Mutations in a minibinder against a viral fibronectin type-III domain-containing protein

The target is a viral fibronectin type-III domain-containing protein.

Target sequence: MAITIPPAPEPLGFTDTTPTSLVYKFASNGNGGSKILEWQIGYGTHPSEPQKRIKSGGHSIVTGLKPATIYYFWARGRNAKGWGPWSGRIYRRTDAGARVKLGTVWKEAVPMVRYKGKWVVAEAWVKSGGKWKKAS

Starting binder sequence: QKKKEVTLFFVDPDKPVKGLKATYEITYDKKKKRATVHLTFEDDGKKIERLFIFKAPEPPKDVELMFPILPPDN

A model of the two together, with the target as the first chain:
Amino acid sequence: MAITIPPAPEPLGFTDTTPTSLVYKFASNGNGGSKILEWQIGYGTHPSEPQKRIKSGGHSIVTGLKPATIYYFWARGRNAKGWGPWSGRIYRRTDAGARVKLGTVWKEAVPMVRYKGKWVVAEAWVKSGGKWKKAS
Amino acid sequence: QKKKEVTLFFVDPDKPVKGLKATYEITYDKKKKRATVHLTFEDDGKKIERLFIFKAPEPPKDVELMFPILPPDN
Repeated sequence: MAITIPPAPEPLGFTDTTPTSLVYKFASNGNGGSKILEWQIGYGTHPSEPQKRIKSGGHSIVTGLKPATIYYFWARGRNAKGWGPWSGRIYRRTDAGARVKLGTVWKEAVPMVRYKGKWVVAEAWVKSGGKWKKAS
Repeated sequence: QKKKEVTLFFVDPDKPVKGLKATYEITYDKKKKRATVHLTFEDDGKKIERLFIFKAPEPPKDVELMFPILPPDN
């Protein structure tokens, strides 16, 4: 049987989303008759094409993301014949990181701290029932 | 013991909306290079506490806080 490029992997979803990171998951749909040499994730804020590409092992922690921002994700595999096609696109909005009440309305907000002349994203925690838990 | 005061910004860092007065204390984890801001304020007579944690290679001296409010979708 002739070797073909790998089929597109199957997107499985996202876990562990924070304001600046997430885990993107996908599964192999086969290898085209030759072992997979590399998995690759493509992602970015452009809905039609990857802006950045990184190596993956099937579960990928992706960091350095902007909060409250939609990111689009694809995956593909490579075998000895070459790269297969990109997976179907899936997307996830990163968390904002906080909610604030303005009058009677709750709104999502990004908690930011001024550090060395730049605004940086902070992880917010709230005290509820005597315990600290992450804001969401 | 002296607590520092900060005003929470709810809109744009360059056009702050003066929202809430709060006091804060900073702690720093030298091993993890992590700063923690323990914020305290009152809302309707109730004490409200928040932590804001961020990566900082050096201990911060003072902080400003901002909460950019997301516009509605559509």

All structures and effects on binding described here are computed predictions, not measurements.

The first candidate carries p.Phe54Val and p.Leu70Phe, and its predicted binding is weaker than that of the starting design, the initial reference. There, binder Phe54 lies against target Val113, Tyr115, Val120 and Ala122, while binder Leu70 meets target Ala68, Ala96, Glu108 and Val110. Valine may underfill one site or phenylalanine crowd the other, but the candidate cannot be placed reliably.

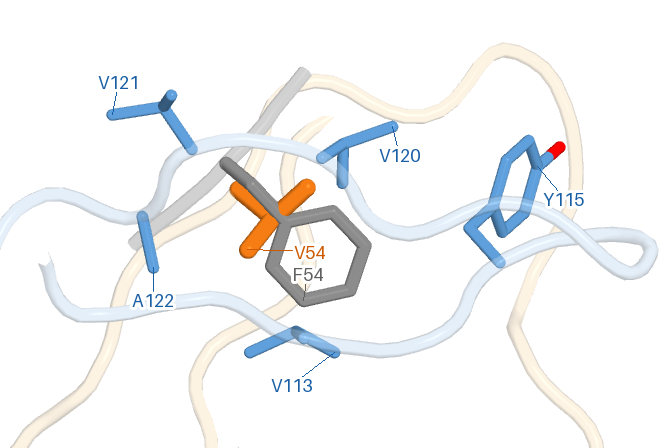
The p.Phe54Val site with target Val113, Tyr115, Val120, Val121 and Ala122; in close-ups the old side chain is gray, the new one orange and the target's residues blue. Dashes in these pictures mark polar contacts in a single prediction; only those that persist from model to model count as bonds in the text.

With p.His38Phe and p.Glu64Ala, the binder ranks worse. Its His38 normally touches target Trp132, and its Glu64 rests on target Arg114 and Trp119. Alanine can still form the backbone hydrogen bond to Arg114 but offers less surface. The new arrangement is uncertain, and either mutation could be responsible.

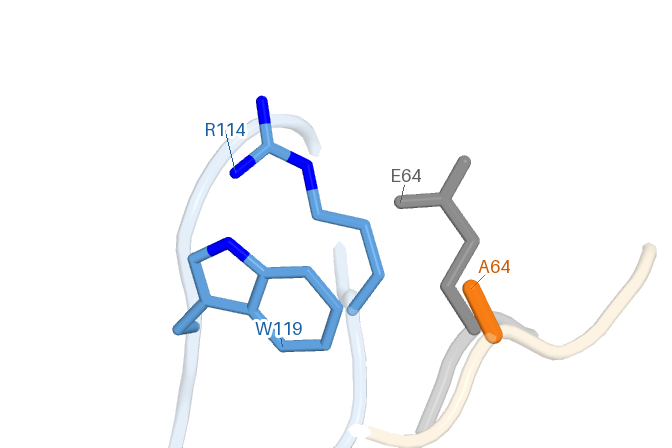
The p.Glu64Ala site with target Arg114 and Trp119.

Combining p.Leu51Tyr with p.Ile53Leu gives a poorer predicted binder. Both residues belong to a binder strand that pairs with target Glu123 and Trp125. Both side chains touch Trp125, and Leu51 also reaches target Trp132. No dependable complex emerges, which suggests that shape matters here as well as hydrophobicity.

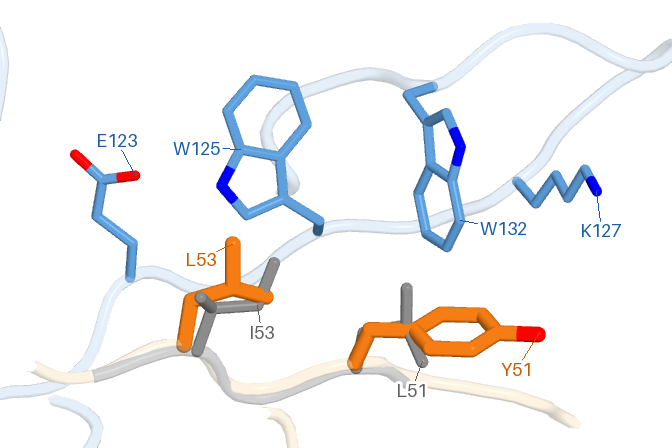
The p.Leu51Tyr and p.Ile53Leu sites with target Glu123, Trp125, Lys127 and Trp132.

Predicted affinity is lower for p.Pro57Lys with p.Leu65Thr. In the reference, binder Pro57 sits against target Tyr115 and binder Leu65 against target Val113. Both replacements bring polarity to nonpolar contacts, and lysine also loosens the loop, although the modelled position is too doubtful to confirm either effect.

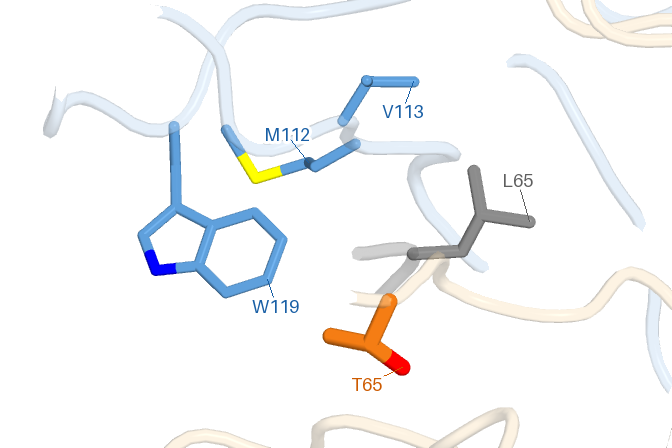
The p.Leu65Thr variant laid onto the earlier design's pose, with target Met112, Val113 and Trp119.

The candidate with p.Arg50Gly and p.Ile53His is predicted to bind more weakly. It gives up the side chains that touch target Val126 and Trp125, respectively, and its placement is unresolved. Glycine and histidine both favor strands less than isoleucine does, so the binder's pairing edge may suffer too.

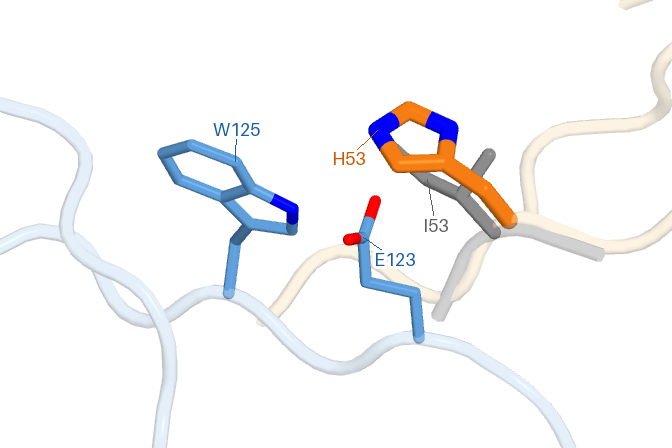
The p.Ile53His site with target Glu123 and Trp125.

Next come p.Ala56Phe and p.Phe67Glu, which together rank far worse. Binder Ala56 lies close to target Tyr115, and binder Phe67 covers target Ala98 and Pro111. No clear binding mode survives. Burying a carboxylate on that nonpolar patch would be costly, and a ring at position 56 may also lack room.

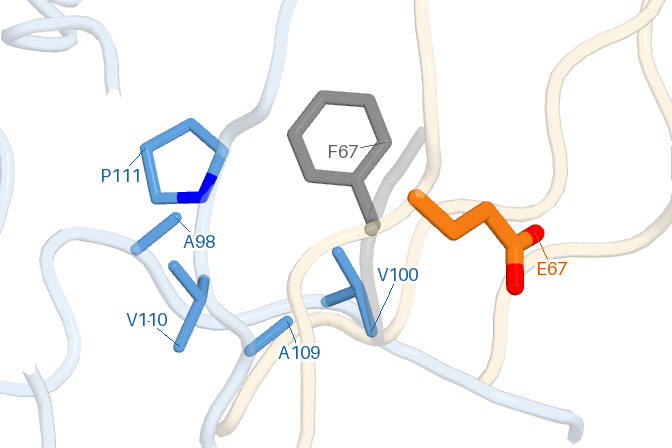
The p.Phe67Glu variant laid onto the earlier design's pose, with target Ala98, Val100, Ala109, Val110 and Pro111.

For p.Phe9Ala with p.Phe52Lys, predicted binding is much weaker. Binder Phe52 rests on target Pro111 and Ala124, which offer no partner for a positive charge. Binder Phe9 has no lasting contact with the target but might support the binder's fold. With the complex poorly defined, these explanations cannot be separated.

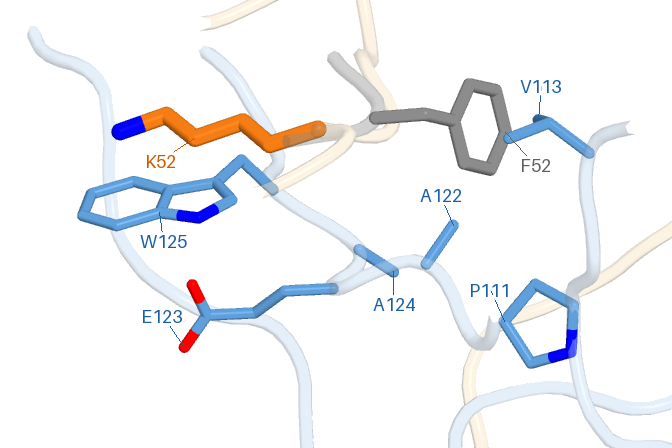
The p.Phe52Lys site with target Pro111, Val113, Ala122, Glu123, Ala124 and Trp125.

The pair p.Arg50Trp and p.Leu70Val is predicted to bind more tightly and becomes the reference. Where binder Arg50 touched only target Val126, tryptophan also reaches Ala98, Ala124 and Ala135, a nonpolar surface suited to a broad ring. Binder Val70 retains target Ala68 and the backbone bond to Glu108, exchanging Ala96 and Val110 for Ala109. The added coverage by tryptophan is a plausible cause, though neither mutation is tested alone.

Other binder residues adjust. Phe52 shifts from target Ala124 to Val113 and Ala122, Glu64 gains a salt bridge with target Arg114, and Ile53 loses touch with target Trp125.

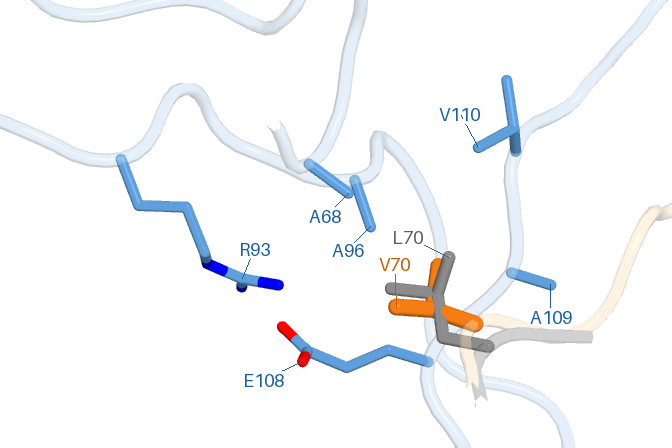
The p.Leu70Val site with target Ala68, Arg93, Ala96, Glu108, Ala109 and Val110.

Adding p.Leu51Pro and p.Phe54Met makes a much poorer predicted binder, with no settled position. Binder Leu51 pairs its backbone with target Trp125, and proline, lacking an amide hydrogen, is likely to disrupt that pairing. Methionine also replaces the flat ring beside target Tyr115 with a flexible chain.

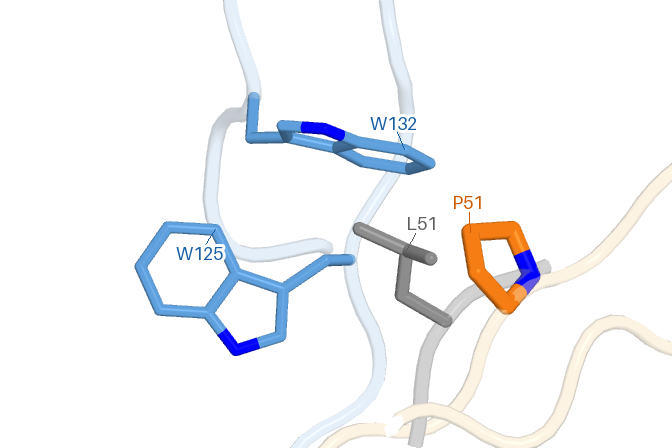
The p.Leu51Pro site with target Trp125 and Trp132.

With p.Glu49Val and p.Phe52Tyr, predicted affinity is far lower. Valine cannot keep the salt bridge from binder Glu49 to target Lys127. Tyrosine adds a hydroxyl to a ring lodged among target Pro111, Val113 and Ala122, where it may find no partner. The new contacts cannot be read with confidence.

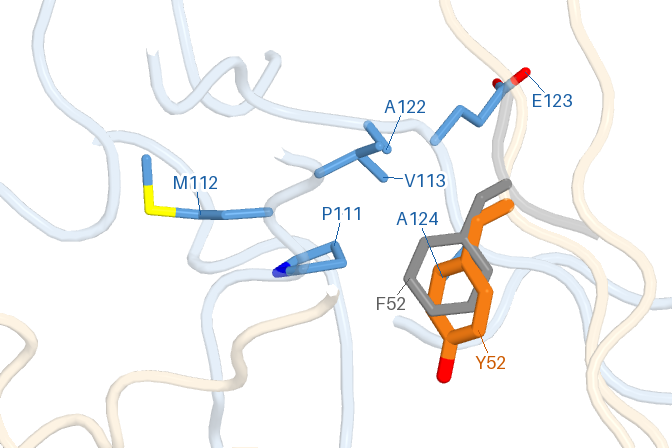
The p.Phe52Tyr site with target Pro111, Met112, Val113, Ala122, Glu123 and Ala124.

A candidate bearing p.Phe52Arg and p.Ile69Asn ranks far worse and has no reliable docked structure. Arginine, like the earlier lysine, brings charge to the nonpolar site of binder Phe52. Asparagine puts a short polar group where binder Ile69 lies against target Leu102 and Lys107. Both changes probably forfeit hydrophobic contact.

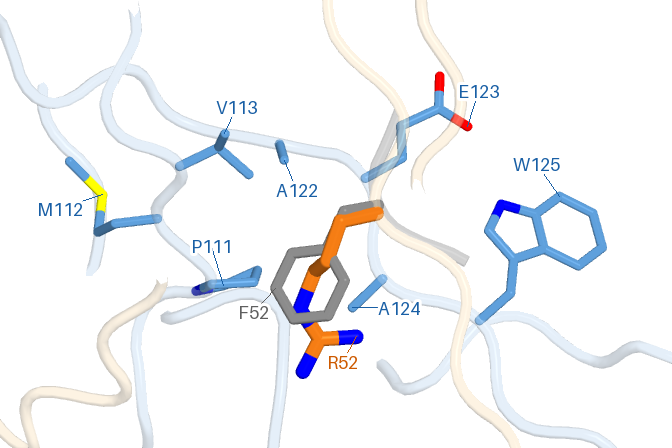
The p.Phe52Arg site with target Pro111, Met112, Val113, Ala122, Glu123, Ala124 and Trp125.

When p.Phe52Tyr is paired with p.Pro57Ala, the binder is predicted to bind much more weakly. Alanine removes the proline ring from beside target Tyr115, and the complex is again uncertain. Tyrosine at binder position 52 now coincides with a large loss in two different pairings, hinting that even a hydroxyl is unwelcome.

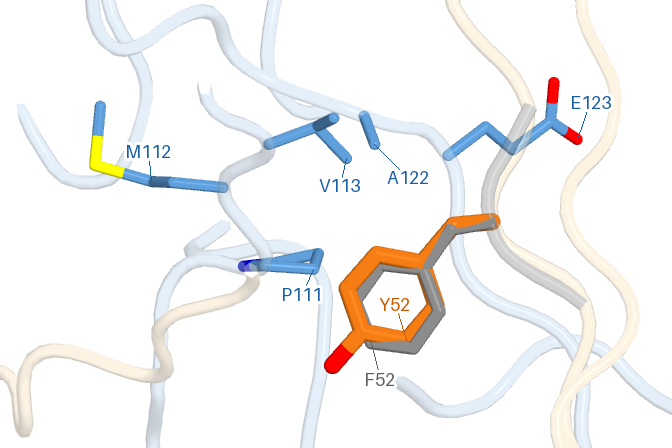
The p.Phe52Tyr site with target Pro111, Met112, Val113, Ala122 and Glu123.

The mutations p.Leu51Phe and p.Glu64Tyr yield much weaker predicted binding. Binder Leu51 fits against target Trp125 and Trp132, and binder Glu64 against target Arg114 and Trp119. Neighboring tryptophans might seem to invite aromatic partners, but the rigid rings may be too bulky. No trustworthy geometry is available to check this.

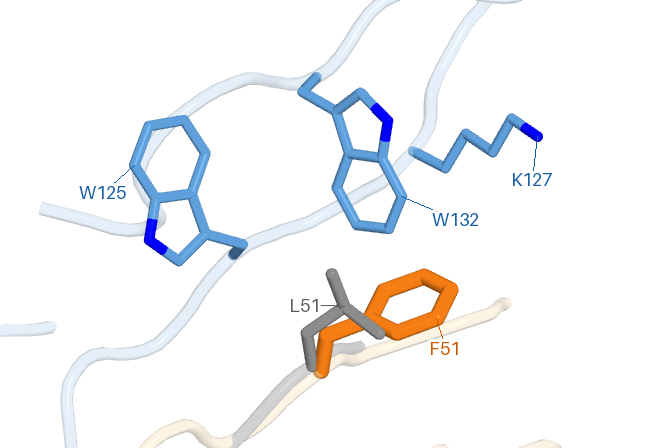
The p.Leu51Phe site with target Trp125, Lys127 and Trp132.

Introducing p.Ile53Thr with p.Ala56Phe produces a far poorer predicted binder whose placement is unclear. In this reference, binder Ile53 contributes only backbone pairing with target Glu123, which threonine could preserve. Suspicion therefore leans toward crowding at target Tyr115 by binder Phe56, though isoleucine may also support the fold.

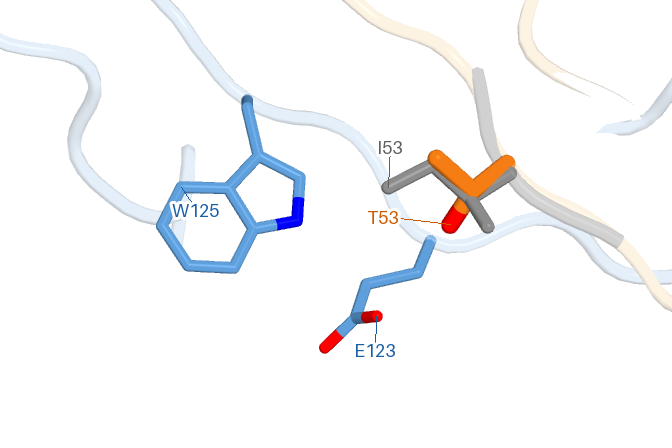
The p.Ile53Thr site with target Glu123 and Trp125.

For p.Leu51Met with p.Glu64Leu, predicted affinity is lower. Binder Met51 keeps the contacts with target Trp125 and Trp132. Binder Leu64 keeps those with target Arg114 and Trp119, apart from the salt bridge. Elsewhere, binder Phe52 regains target Ala124 and binder Glu49 leaves target Trp132. These small differences do not clearly explain the decline.

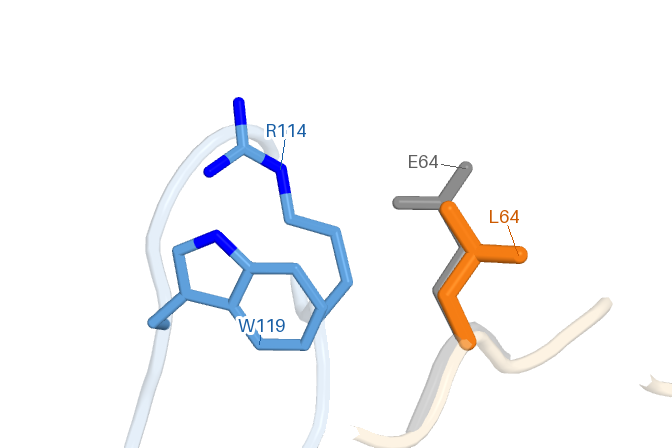
The p.Glu64Leu site with target Arg114 and Trp119.

The combination of p.Asp12Glu and p.Pro57Met ranks far worse, and the binder cannot be positioned with assurance. Binder Asp12 forms a salt bridge with target Lys107, and glutamate preserves the necessary charge. Methionine is the more drastic change, removing the proline that probably shapes the loop against target Tyr115.

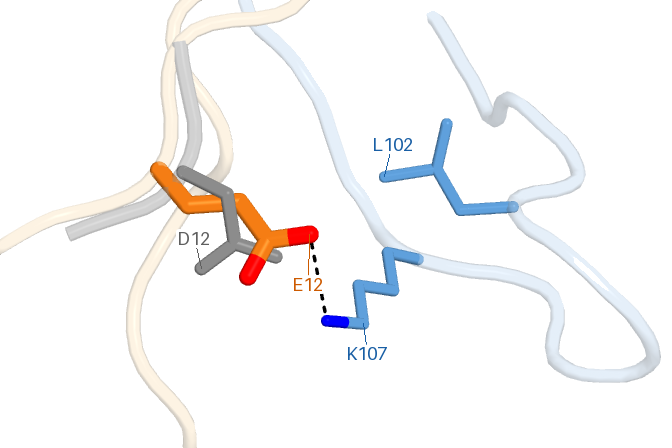
The p.Asp12Glu site with target Leu102 and Lys107.

With p.Glu64Asp and p.Asp73Asn, predicted binding is stronger, and both mutations pass into the reference. Binder Asp64 retains the backbone bond to target Arg114 and contact with Arg114 and Trp119, yet loses the salt bridge. Binder residue 73 has no steady target contact before or after. The contacts do not explain the gain, but they indicate that this salt bridge is dispensable.

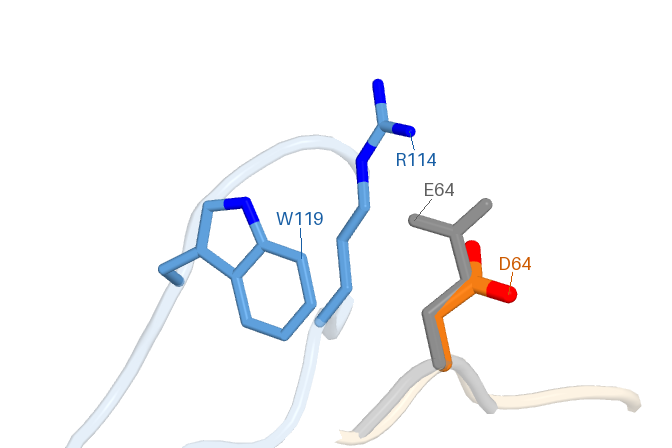
The p.Glu64Asp site with target Arg114 and Trp119.

The candidate carrying p.Asp12Glu and p.Asp43Gln is a better predicted binder, and both mutations are kept. The longer binder Glu12 holds the salt bridge to target Lys107 and also touches Leu102. At binder position 43, previously without a steady contact, glutamine hydrogen-bonds to the backbone of target Lys101. Binder Phe52 gains target Met112, while binder Val70 loses target Ala109. Either mutation could contribute, and the tolerance of Glu12 here points to p.Pro57Met as the likelier cause of the earlier loss.

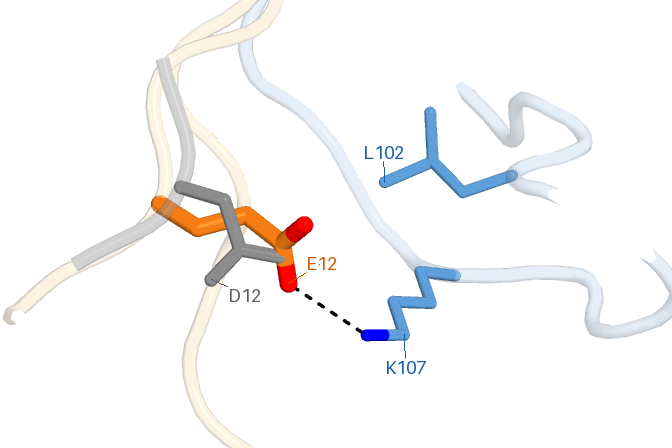
The p.Asp12Glu site with target Leu102 and Lys107.

This design is the best overall. It combines p.Asp12Glu, p.Asp43Gln, p.Arg50Trp, p.Glu64Asp, p.Leu70Val and p.Asp73Asn, ranks far better than the start, and has a confidently predicted interface.

Final binder sequence: QKKKEVTLFFVEPDKPVKGLKATYEITYDKKKKRATVHLTFEQDGKKIEWLFIFKAPEPPKDVDLMFPIVPPNN

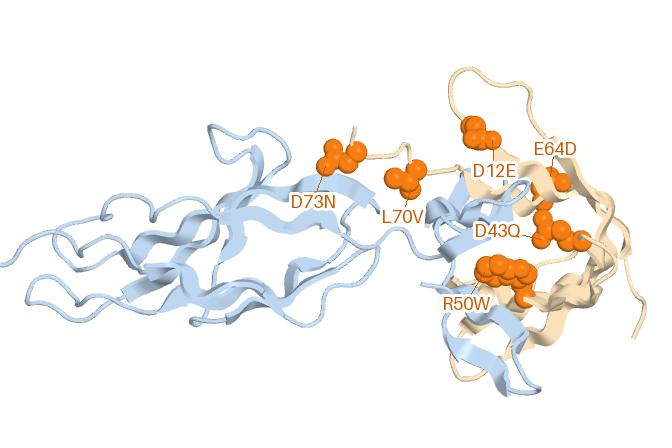
The whole final complex, with the target pale blue, the binder pale orange and the side chains that differ from the start as orange spheres.

The predictions favor a binder that pairs its backbone along two target strands. Binder residues 49, 51 and 53 bond to target Lys127, Trp125 and Glu123, while binder residues 64, 66, 68 and 70 bond to target Arg114, Met112, Val110 and Glu108. Nonpolar side chains cover the adjoining surface. The favored binder has tryptophan at 50 over target Ala98, Ala124 and Val126, and phenylalanine at 52, 54 and 67 around target Pro111, Val113 and Tyr115. It keeps Leu51 by the target tryptophans, Leu65 on target Val113, Ile69 by target Leu102, compact Ala56 and Pro57 at target Tyr115, and valine at 70.

Among polar residues, the predictions favor binder glutamates at 12, 49 and 58 facing target Lys107, Lys127 and Lys116, glutamine at 43 reaching the target backbone, and aspartate at 64. They disfavor charge or a hydroxyl at binder position 52, charge at 67, proline or glycine at 51 or 50 respectively, aromatic bulk at 51 or 56, and replacement of Pro57. Because every candidate changes two residues, each single-position preference remains an inference.